The starting design is a helical, 94-residue minibinder that lies against a bacterial luciferase-like domain-containing protein, mainly through its third helix, with the first and fourth helices in support.

Target sequence: MPVKFGLAFATAGPLADPDLFETLVTTAEEVGMESLWAVEHVVLPVGFQSKYPYSKDGRFPGGEKAAIPDPIVALSYAAGMTKKIRLATGIMILPQRNPLYVAKEWATLDVLSRGRAMMGIGIGWLKEEMEVVGVPFKQRAARAEESVQAIRSLWREEPEAFNGQFFNWEPLHSNPKPVQKPGVPIIVGGNVDGAARRAARVGDGFYPASGSLKTLPGLLDAMRDECAKIGRDPRDIELTTAAGQLDPGRVRQYEDIGASRLMINPPAYDAEGIKRGLNEFAESVLAKV

Starting binder sequence: MAQSLSEKRLEEKAEEFFKKLEKNSKDDEEAKKLEKRLMKIFKNIEDDEGFFFVQYNFNTFIYELSRSGGSGSLSSIESFLDFLESLVSSSDDD

Folding the sequences together gives this model.
């Protein structure tokens, strides 16, 4: 299978501007990008103390005032102006959301997009946000894994009761169902062994935020170890990673590790720069792999 | 390792920004010093994660400054470069 290419941070910051967003989205599809990936933070509390895990000094990129549109709403808008490009979160903070709403929203997006949704989930790092939402931070991993089970139950054709630690209900109808069977693909994000093991337990894919060829092998070892413990074939888990600078040789290096999708940033935040940058990527990378 | 097209475009944008900053600044020697520091940050990017986050944050910073109609203060640019340096990993991982 050829490696696929996705566009990270497709809805954040400058891309909250609808004109820039439309230019990015339509150009990305025209040049042959496979997917768009939205990010989520519902709030950024003033003066938060939690450390961002992907920078050495813990500072959050974009700062407390960053515009971060709701990912499901932004992706639904993109669905209306595209036909082929897949619509993903990288990531949605699953434990902060009610799984009844998540199941409905993603099934709806999948129907409206004719089967293009991919639900990327994480467990969150920003304690202050989760507490304001009303979810205990310590429960976030267990809530996320149970939420995946609850969401998949709601997507099955026949109503089921659900009896979990956090969610309990007698059988419920939730329609429409996803177009994709058995449901929207669920991709587990995170750049730690725990996230890799979670992808093995509950995911259809794994998305570590790192594009480092150094760190991926260790994460994949953790994922494979968990697969072995539960009797799962690790080849059933699709690997997506952030790649940064790409050329055909670099793509092959990631492919050799087992990556199925590589992520790039938006190349610019002006209409001309977006068009030029995505066409340059298509000519220099997409056309040659 | 050869310079990628993405890396060339990032450097070009930095050069355009600092050219404008030098034109509008009363202390063009300090502006040149900050440009040199930024180019060193770009050259010190050793992995894909570093490039991914540096590119995102630099492009966002430039957009936000142009949107506000300013070129920023030299102190605000210096603080931003401190942050970009925090995104260039690996020198402490050996």
């Amino acid at each position: 299978m050829p490696v696929k290419f996705g566009l990270a941070f497709a809805t954040a910051g400058p891309l909250a501007d609808p004109d820039l967003f439309e230019t990015l989205v339509t150009t990305a599809e025209e040049v042959g990008m496979e997917s768009l990936w939205a990010v989520e933070h519902v709030v950024l509390p003033v003066g938060f103390q939690s450390k961002y895990p992907y920078s050495k000094d813990g500072r959050f990129p974009g700062g407390e005032k960053a515009a971060i549109p709701d990912p499901i709403v932004a992706l639904s808008y993109a669905a209306g102006m595209t036909k082929k490009i897949r619509l993903a979160t990288g990531i949605m903070i699953l434990p902060q959301r009610n799984p009844l709403y998540v199941a409905k929203e993603w099934a709806t997006l999948d129907v409206l997009s004719r089967g293009r949704a991919m639900m990327g989930i994480g467990i969150g790092w920003l304690k202050e946000e989760m507490e304001v939402v009303g979810v205990p931070f310590k429960q976030r991993a267990a809530r996320a894994e149970e939420s995946v089970q609850a969401i998949r139950s709601l997507w099955r054709e026949e109503p089921e009761a659900f009896n979990g630690q956090f969610f309990n209900w007698e059988p419920l109808h939730s329609n429409p169902k996803p177009v994709q069977k058995p449901g929207v693909p669920i991709i587990v994000g995170g750049n730690v062994d725990g996230a890799a093991r979670r992808a093995a337990r509950v995911g259809d894919g794994f998305y570590p935020a790192s594009g480092s060829l150094k760190t991926l092998p260790g994460l994949l070892d953790a994922m494979r170890d968990e697969c072995a413990k539960i009797g799962r074939d690790p080849r059933d888990i699709e690997l997506t990673t952030a790649a940064g600078q790409l050329d055909p040789g670099r793509v092959r290096q990631y492919e050799d590790i087992g990556a199925s999708r590589l992520m790039i940033n938006p190349p610019a935040y002006d209409a001309e720069g977006i068009k030029r940058g995505l066409n340059e990527f298509a000519e220099s990378v997409l056309a040659k792999v | 390792m050869a310079q990628s097209l993405s890396e060339k475009r990032l450097e070009e944008k930095a050069e355009e920004f600092f050219k404008k900053l030098e034109k509008n600044s009363k202390d063009d020697e300090e502006a040149k010093k900050l440009e040199k520091r930024l180019m060193k940050i770009f050259k010190n990017i050793e992995d894909d994660e570093g490039f991914f986050f540096v590119q995102y944050n630099f492009n966002t910073f430039i957009y936000e400054l142009s949107r506000s109609g300013g070129s920023g203060s030299l102190s605000s640019i210096e603080s931003f470069l401190d942050f970009l340096e925090s995104l260039v990993s690996s020198s402490d991982d050996d």

All structures and binding effects here are computed, not measured. On the binder's third helix, Phe52 settles among target strands and loops, while Tyr63 reaches target Pro14, Leu20 and Tyr269. The fourth helix follows the target loop from Ser55 to Pro61. Each design makes replacements in the best binder so far, the incumbent, and is compared with it.

What happens to binding with p.Ser89Asp + p.Asp92Asn, at two binder tail positions that only graze target Lys56? Predicted binding stays put, and the starting design remains the incumbent. Asp89 forms a salt bridge with that lysine, while Asn92 has no lasting contact. A charge pair on a presumably mobile tail may be worth little.

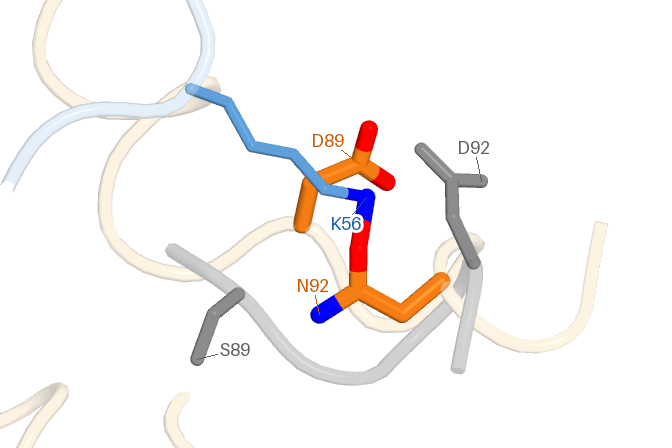
The p.Ser89Asp + p.Asp92Asn replacements beside target Lys56, with old side chains gray, new ones orange and target residues blue. Here and below, any dashes link polar atoms that lie close in one sampled model; only those that persist from model to model count as bonds in the text.

Binder Phe52 nestles against target Ala8, Phe9, Ala242, Gly244 and Met263 through Asn265, and binder Leu87 rests on target Ser55. Would p.Phe52Lys + p.Leu87Asn be a step backward? Yes, predicted binding worsens greatly. No reliable placement of the binder emerges, so new contacts cannot be read. Burying a charge among mostly nonpolar neighbours is a plausible cause, though the two replacements are not separated.

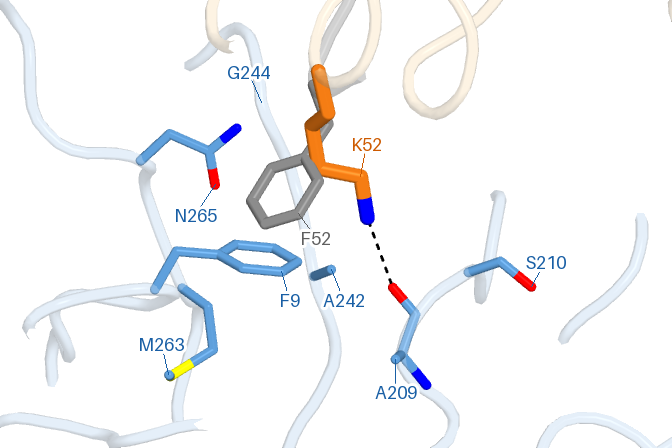
The p.Phe52Lys replacement among target residues including Phe9, Ala242, Met263 and Asn265.

Binder Ser4, in the opening loop, hydrogen-bonds to target Gln245, and Glu49, on the third helix, leans on target Ser210. How does p.Ser4Thr + p.Glu49Ala affect affinity? Predicted affinity increases, and both replacements enter the incumbent. Thr4 lies against target Gln245 without the hydrogen bond, and Ala49 still meets target Ser210. Alanine may favor the helix and avoid partly burying a charge, but either replacement could be responsible.

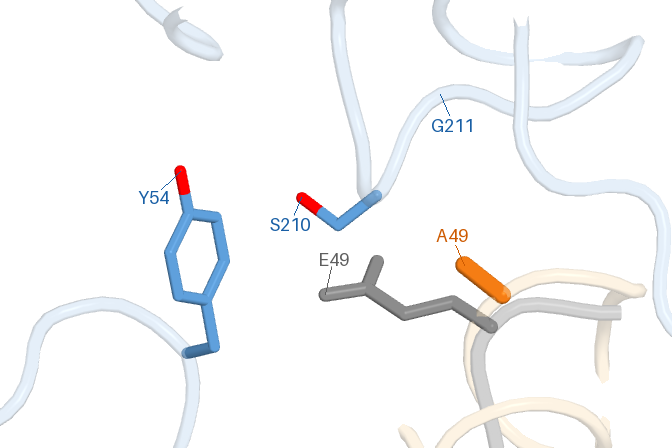
The p.Glu49Ala replacement near target Tyr54, Ser210 and Gly211.

On the binder's third helix, Asp48 touches target Ala243, pairs with Arg250 and hydrogen-bonds to Tyr254, while binder Asn57 meets target Pro61. Is p.Asp48Asn + p.Asn57His neutral for binding? Yes, it is predicted to be, and the incumbent stays. Asn48 trades the salt bridge and tyrosine bond for a hydrogen bond to the backbone of target Gln245. His57 hydrogen-bonds to target Tyr52 and touches target Phe60. Gains and losses may cancel.

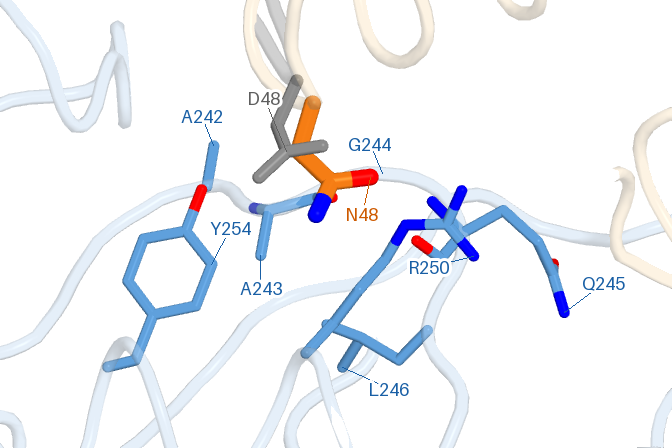
The p.Asp48Asn replacement with target Ala243, Gln245, Arg250 and Tyr254.

True or false: p.Leu87Ser, at the fourth-helix leucine resting on target Ser55, makes a weaker binder? True, modelled binding weakens. Ser87 hydrogen-bonds to target Asp57, and binder Phe53 shifts from target Tyr54 and Ser210 to Ser55. Leucine's bulk may hold the local packing together in a way a small polar group cannot.

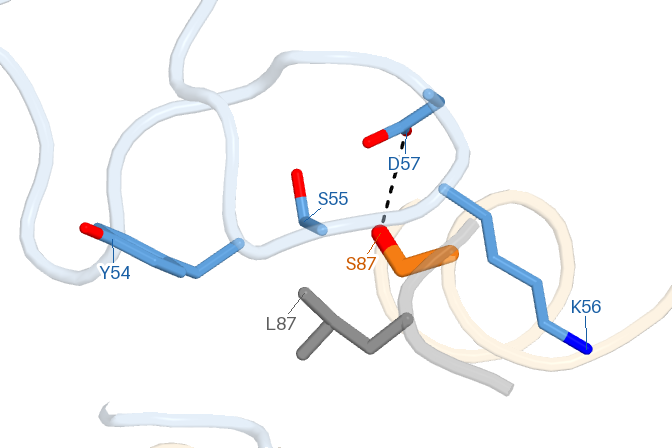
The p.Leu87Ser replacement along target Tyr54 through Asp57.

Binder Ser79, also on the fourth helix, only brushes target Arg59. Is p.Ser79Ala a good or bad idea? Neither, really: predicted binding holds steady, and the incumbent is unchanged. Alanine makes the same faint contact, suggesting that the hydroxyl contributes little.

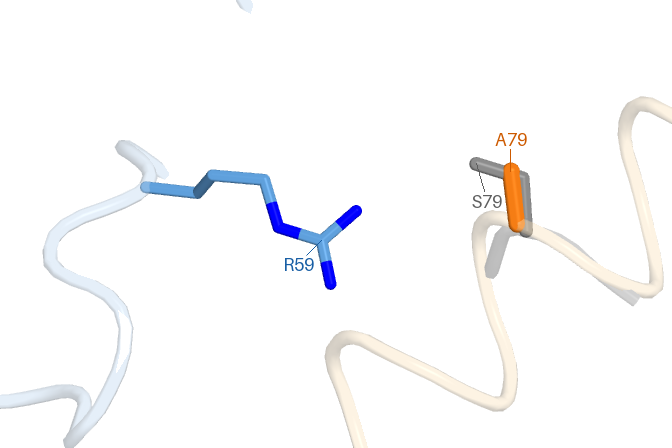
The p.Ser79Ala replacement beside target Arg59.

Binder Phe53 lies against target Tyr54 and Ser210, and binder Tyr63 against target Pro14, Leu20 and Tyr269. What happens with p.Phe53Met + p.Tyr63His? Computed binding stays about level, so neither is kept. Met53 moves to target Tyr52, while His63 retains target Pro14 and Tyr269 but loses Leu20. These third-helix positions seem to tolerate other sizeable side chains, at least in combination.

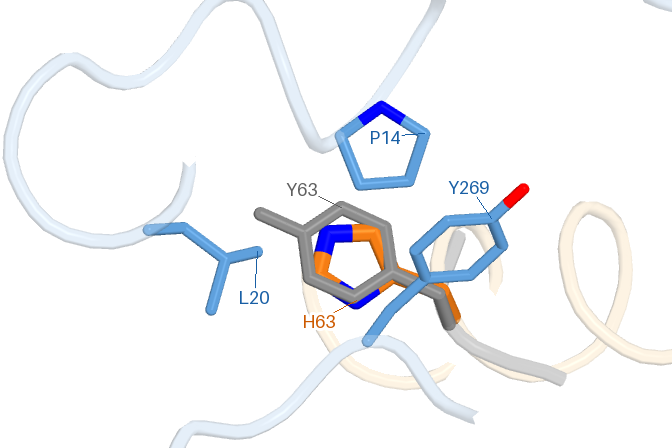
The p.Tyr63His replacement with target Pro14, Leu20 and Tyr269.

Would p.Phe52Leu, at the binder ring spanning target Ala8, Phe9, Ala242, Gly244 and Met263 through Asn265, be a step backward? Yes, predicted binding worsens. Leu52 keeps the backbone hydrogen bond to target Asn265 but fits against only that residue and target Ile264. Being nonpolar is apparently insufficient, as the pocket seems to need the ring's reach and breadth.

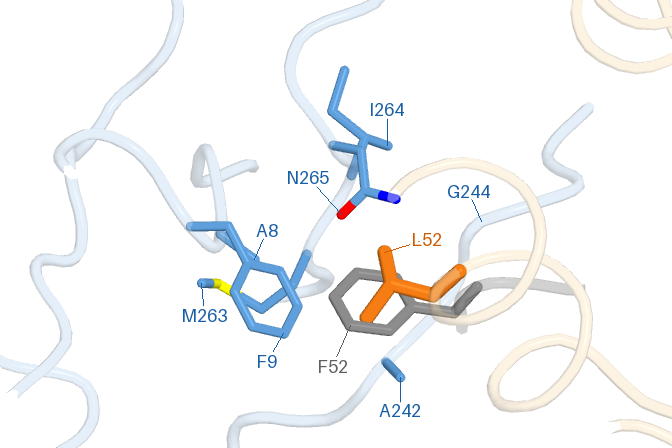
The p.Phe52Leu replacement amid target Ala8, Phe9, Ala242, Gly244 and Met263 through Asn265.

Binder Thr60, on the third helix, scarcely reaches target Pro14 and Tyr269. What is the effect of p.Thr60Val on affinity? Predicted affinity rises, and Val60 joins the incumbent. It now sits against both target rings. Valine resembles threonine in shape but has a methyl in place of the hydroxyl, which probably suits this nonpolar patch.

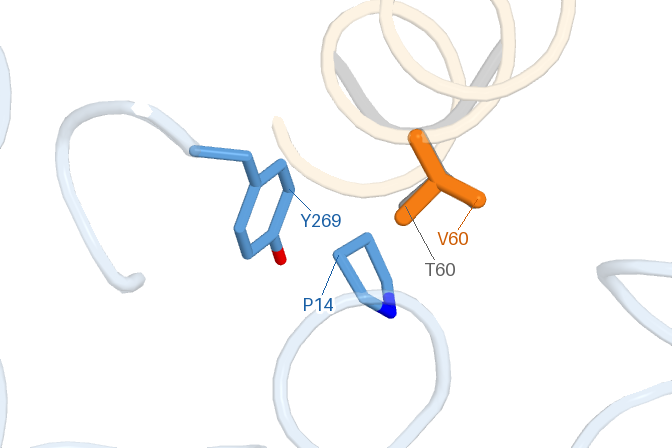
The p.Thr60Val replacement beside target Pro14 and Tyr269.

Is p.Asn57His neutral on its own, given that the binder's asparagine rests on target Pro61? Yes, the prediction is neutral, and it is not carried forward. His57 again hydrogen-bonds to target Tyr52 and meets target Phe60. Elsewhere, polar links disappear, including the salt bridge from binder Asp48 to target Arg250, perhaps offsetting the gain.

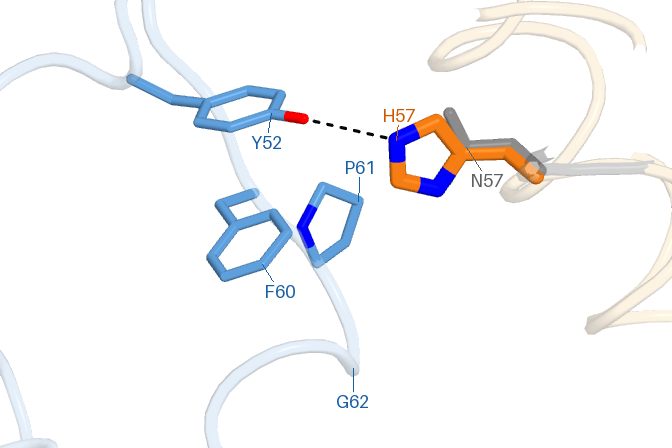
The p.Asn57His replacement with target Tyr52, Phe60, Pro61 and Gly62.

Binder Glu7, on the first helix, lies against target Gln245. True or false: p.Glu7Phe weakens binding? False, the binder is predicted to be stronger, and it becomes the incumbent. Phe7 only skims target Gln245, while binder Thr4 gains a hydrogen bond to that residue and contact with target Arg250. The ring's own contacts do not explain the benefit, which may be indirect.

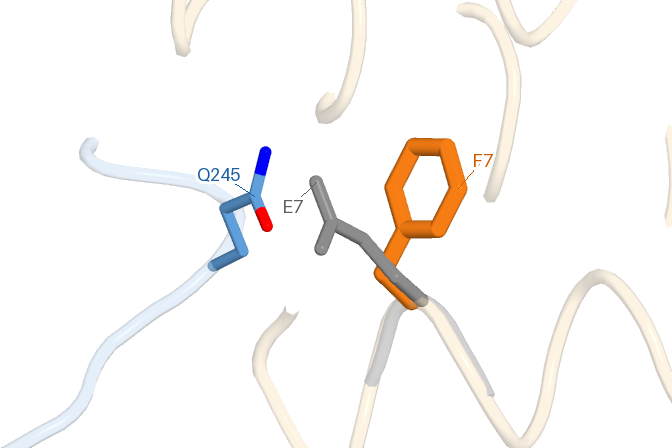
The p.Glu7Phe replacement near target Gln245.

Is p.Ser90Lys, where the binder's tail just brushes target Lys56, a good or bad idea? Neither: computed binding holds steady, and the incumbent stands. Lys90 remains at the fringe, probably too loosely engaged for the like charges to matter.

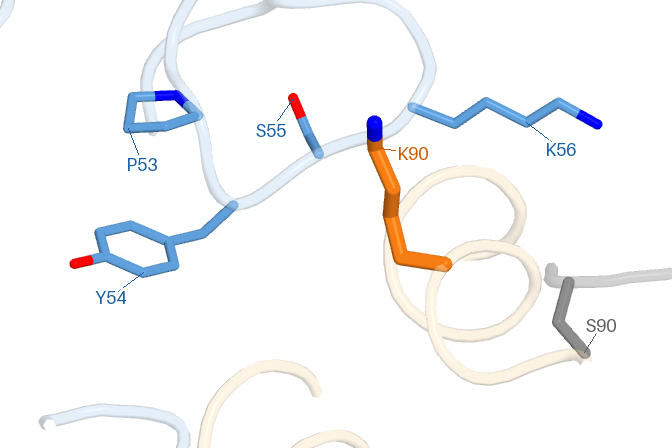
The p.Ser90Lys replacement near target Pro53 through Lys56, with the old binder overlaid on the new pose.

Binder Phe51 covers target Gly244 and Gln245, while binder Ser86 hydrogen-bonds to target Asp57 and, backbone to backbone, to target Lys56. What happens with p.Phe51Asp + p.Ser86Asn? Predicted binding falls sharply. Asp51 still touches target Gly244 and hydrogen-bonds to the backbone of target Gln245, while Asn86 merely rests on target Asp57. Binder Thr4 also loses its hold on target Gln245 and Arg250. Lost aromatic packing, lost hydrogen bonds or both could account for the drop.

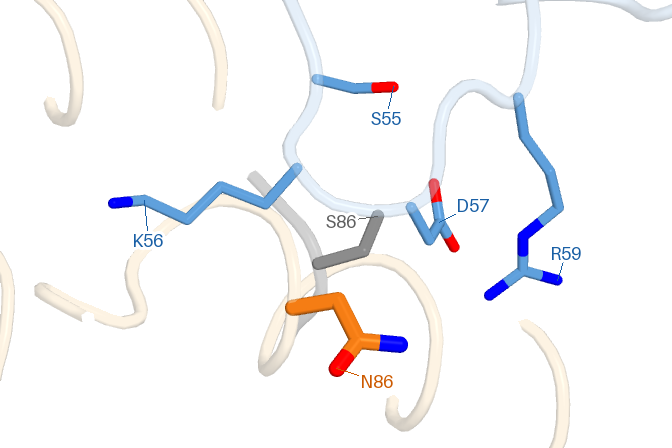
The p.Ser86Asn replacement with target Ser55, Lys56, Asp57 and Arg59.

Binder Glu64, on the third helix, has no persistent target partner. Would p.Glu64Tyr be a step backward? No, the prediction is more like standing still, and the incumbent is retained. Tyr64 hydrogen-bonds to the backbone of target Gly13 and lies against it and target Pro14. These added contacts leave the flat result unexplained.

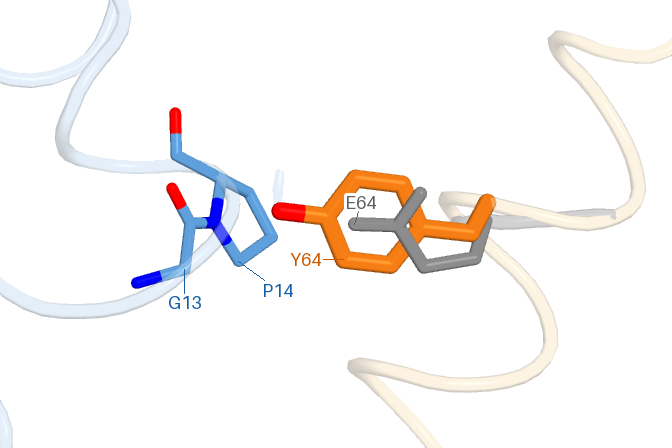
The p.Glu64Tyr replacement beside target Gly13 and Pro14.

Binder Leu5, on the first helix, touches target Glu280, and binder Asn57 touches target Pro61. How does p.Leu5Lys + p.Asn57His affect affinity? Predicted affinity decreases. Lys5 moves to target Ser284 without pairing with the glutamate, His57 again finds target Tyr52 and Phe60, and binder Ser86 loses some packing. Because histidine alone is neutral on an earlier incumbent, losing the leucine is the likelier cause, though it is not tested separately.

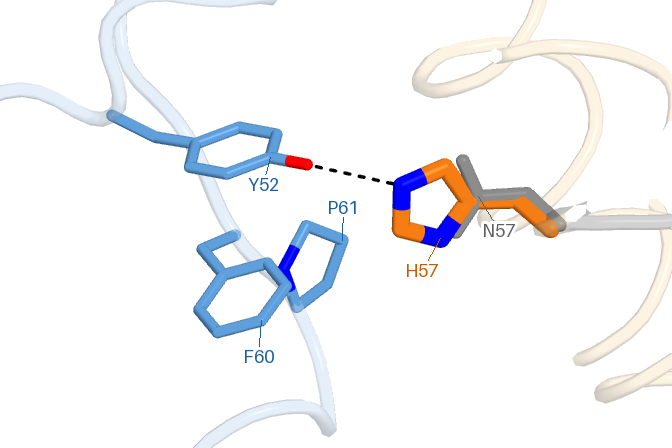
The p.Asn57His replacement near target Tyr52, Phe60 and Pro61.

Binder Gln55, on the third helix, hydrogen-bonds to target Asn265. Is p.Gln55Phe a neutral change? No, it is predicted to be strongly detrimental. Phe55 presses against target Asn265 and Pro267 but cannot supply the hydrogen bond, and binder Thr4 loses contact with target Arg250. The site probably needs a polar partner, and the rigid ring may also crowd it.

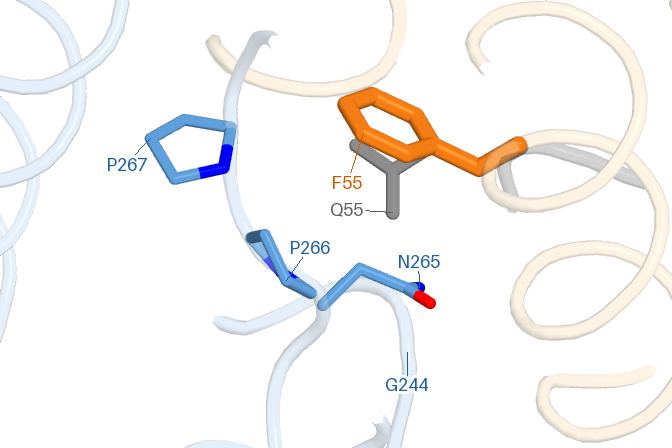
The p.Gln55Phe replacement with target Gly244, Asn265, Pro266 and Pro267.

The best design overall carries p.Ser4Thr + p.Glu7Phe + p.Glu49Ala + p.Thr60Val. It is predicted to bind far better than the starting design, with a confidently modelled interface.

Final binder sequence: MAQTLSFKRLEEKAEEFFKKLEKNSKDDEEAKKLEKRLMKIFKNIEDDAGFFFVQYNFNVFIYELSRSGGSGSLSSIESFLDFLESLVSSSDDD

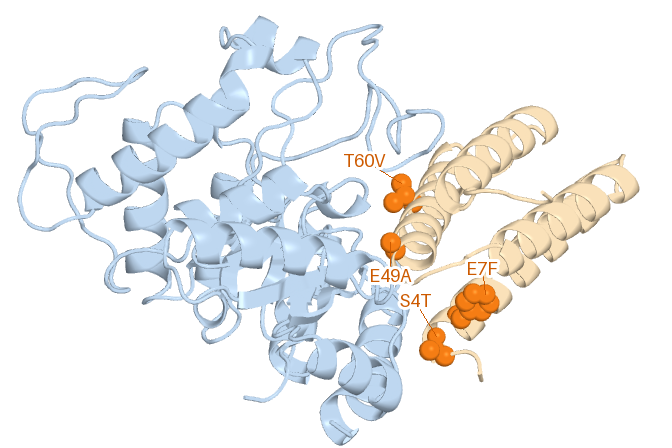
The whole final complex, with the target pale blue, the binder pale orange and side chains that differ from the start as orange spheres.

For this target, the predictions favor a binder whose third helix carries an aromatic Phe52 in the pocket, a hydrogen-bonding Gln55 facing target Asn265, and a nonpolar Val60 against target Pro14 and Tyr269. They also favor a bulky Leu87 on the binder's fourth helix and Phe7 on its first. Support for binder Thr4, Leu5, Ala49, Phe51 and Ser86 comes only from paired replacements. Extra contacts from binder positions 57, 64 and 89 bring little predicted benefit. The changes to avoid are a smaller or charged side chain at binder position 52, a nonpolar ring at 55 and a small polar residue at 87.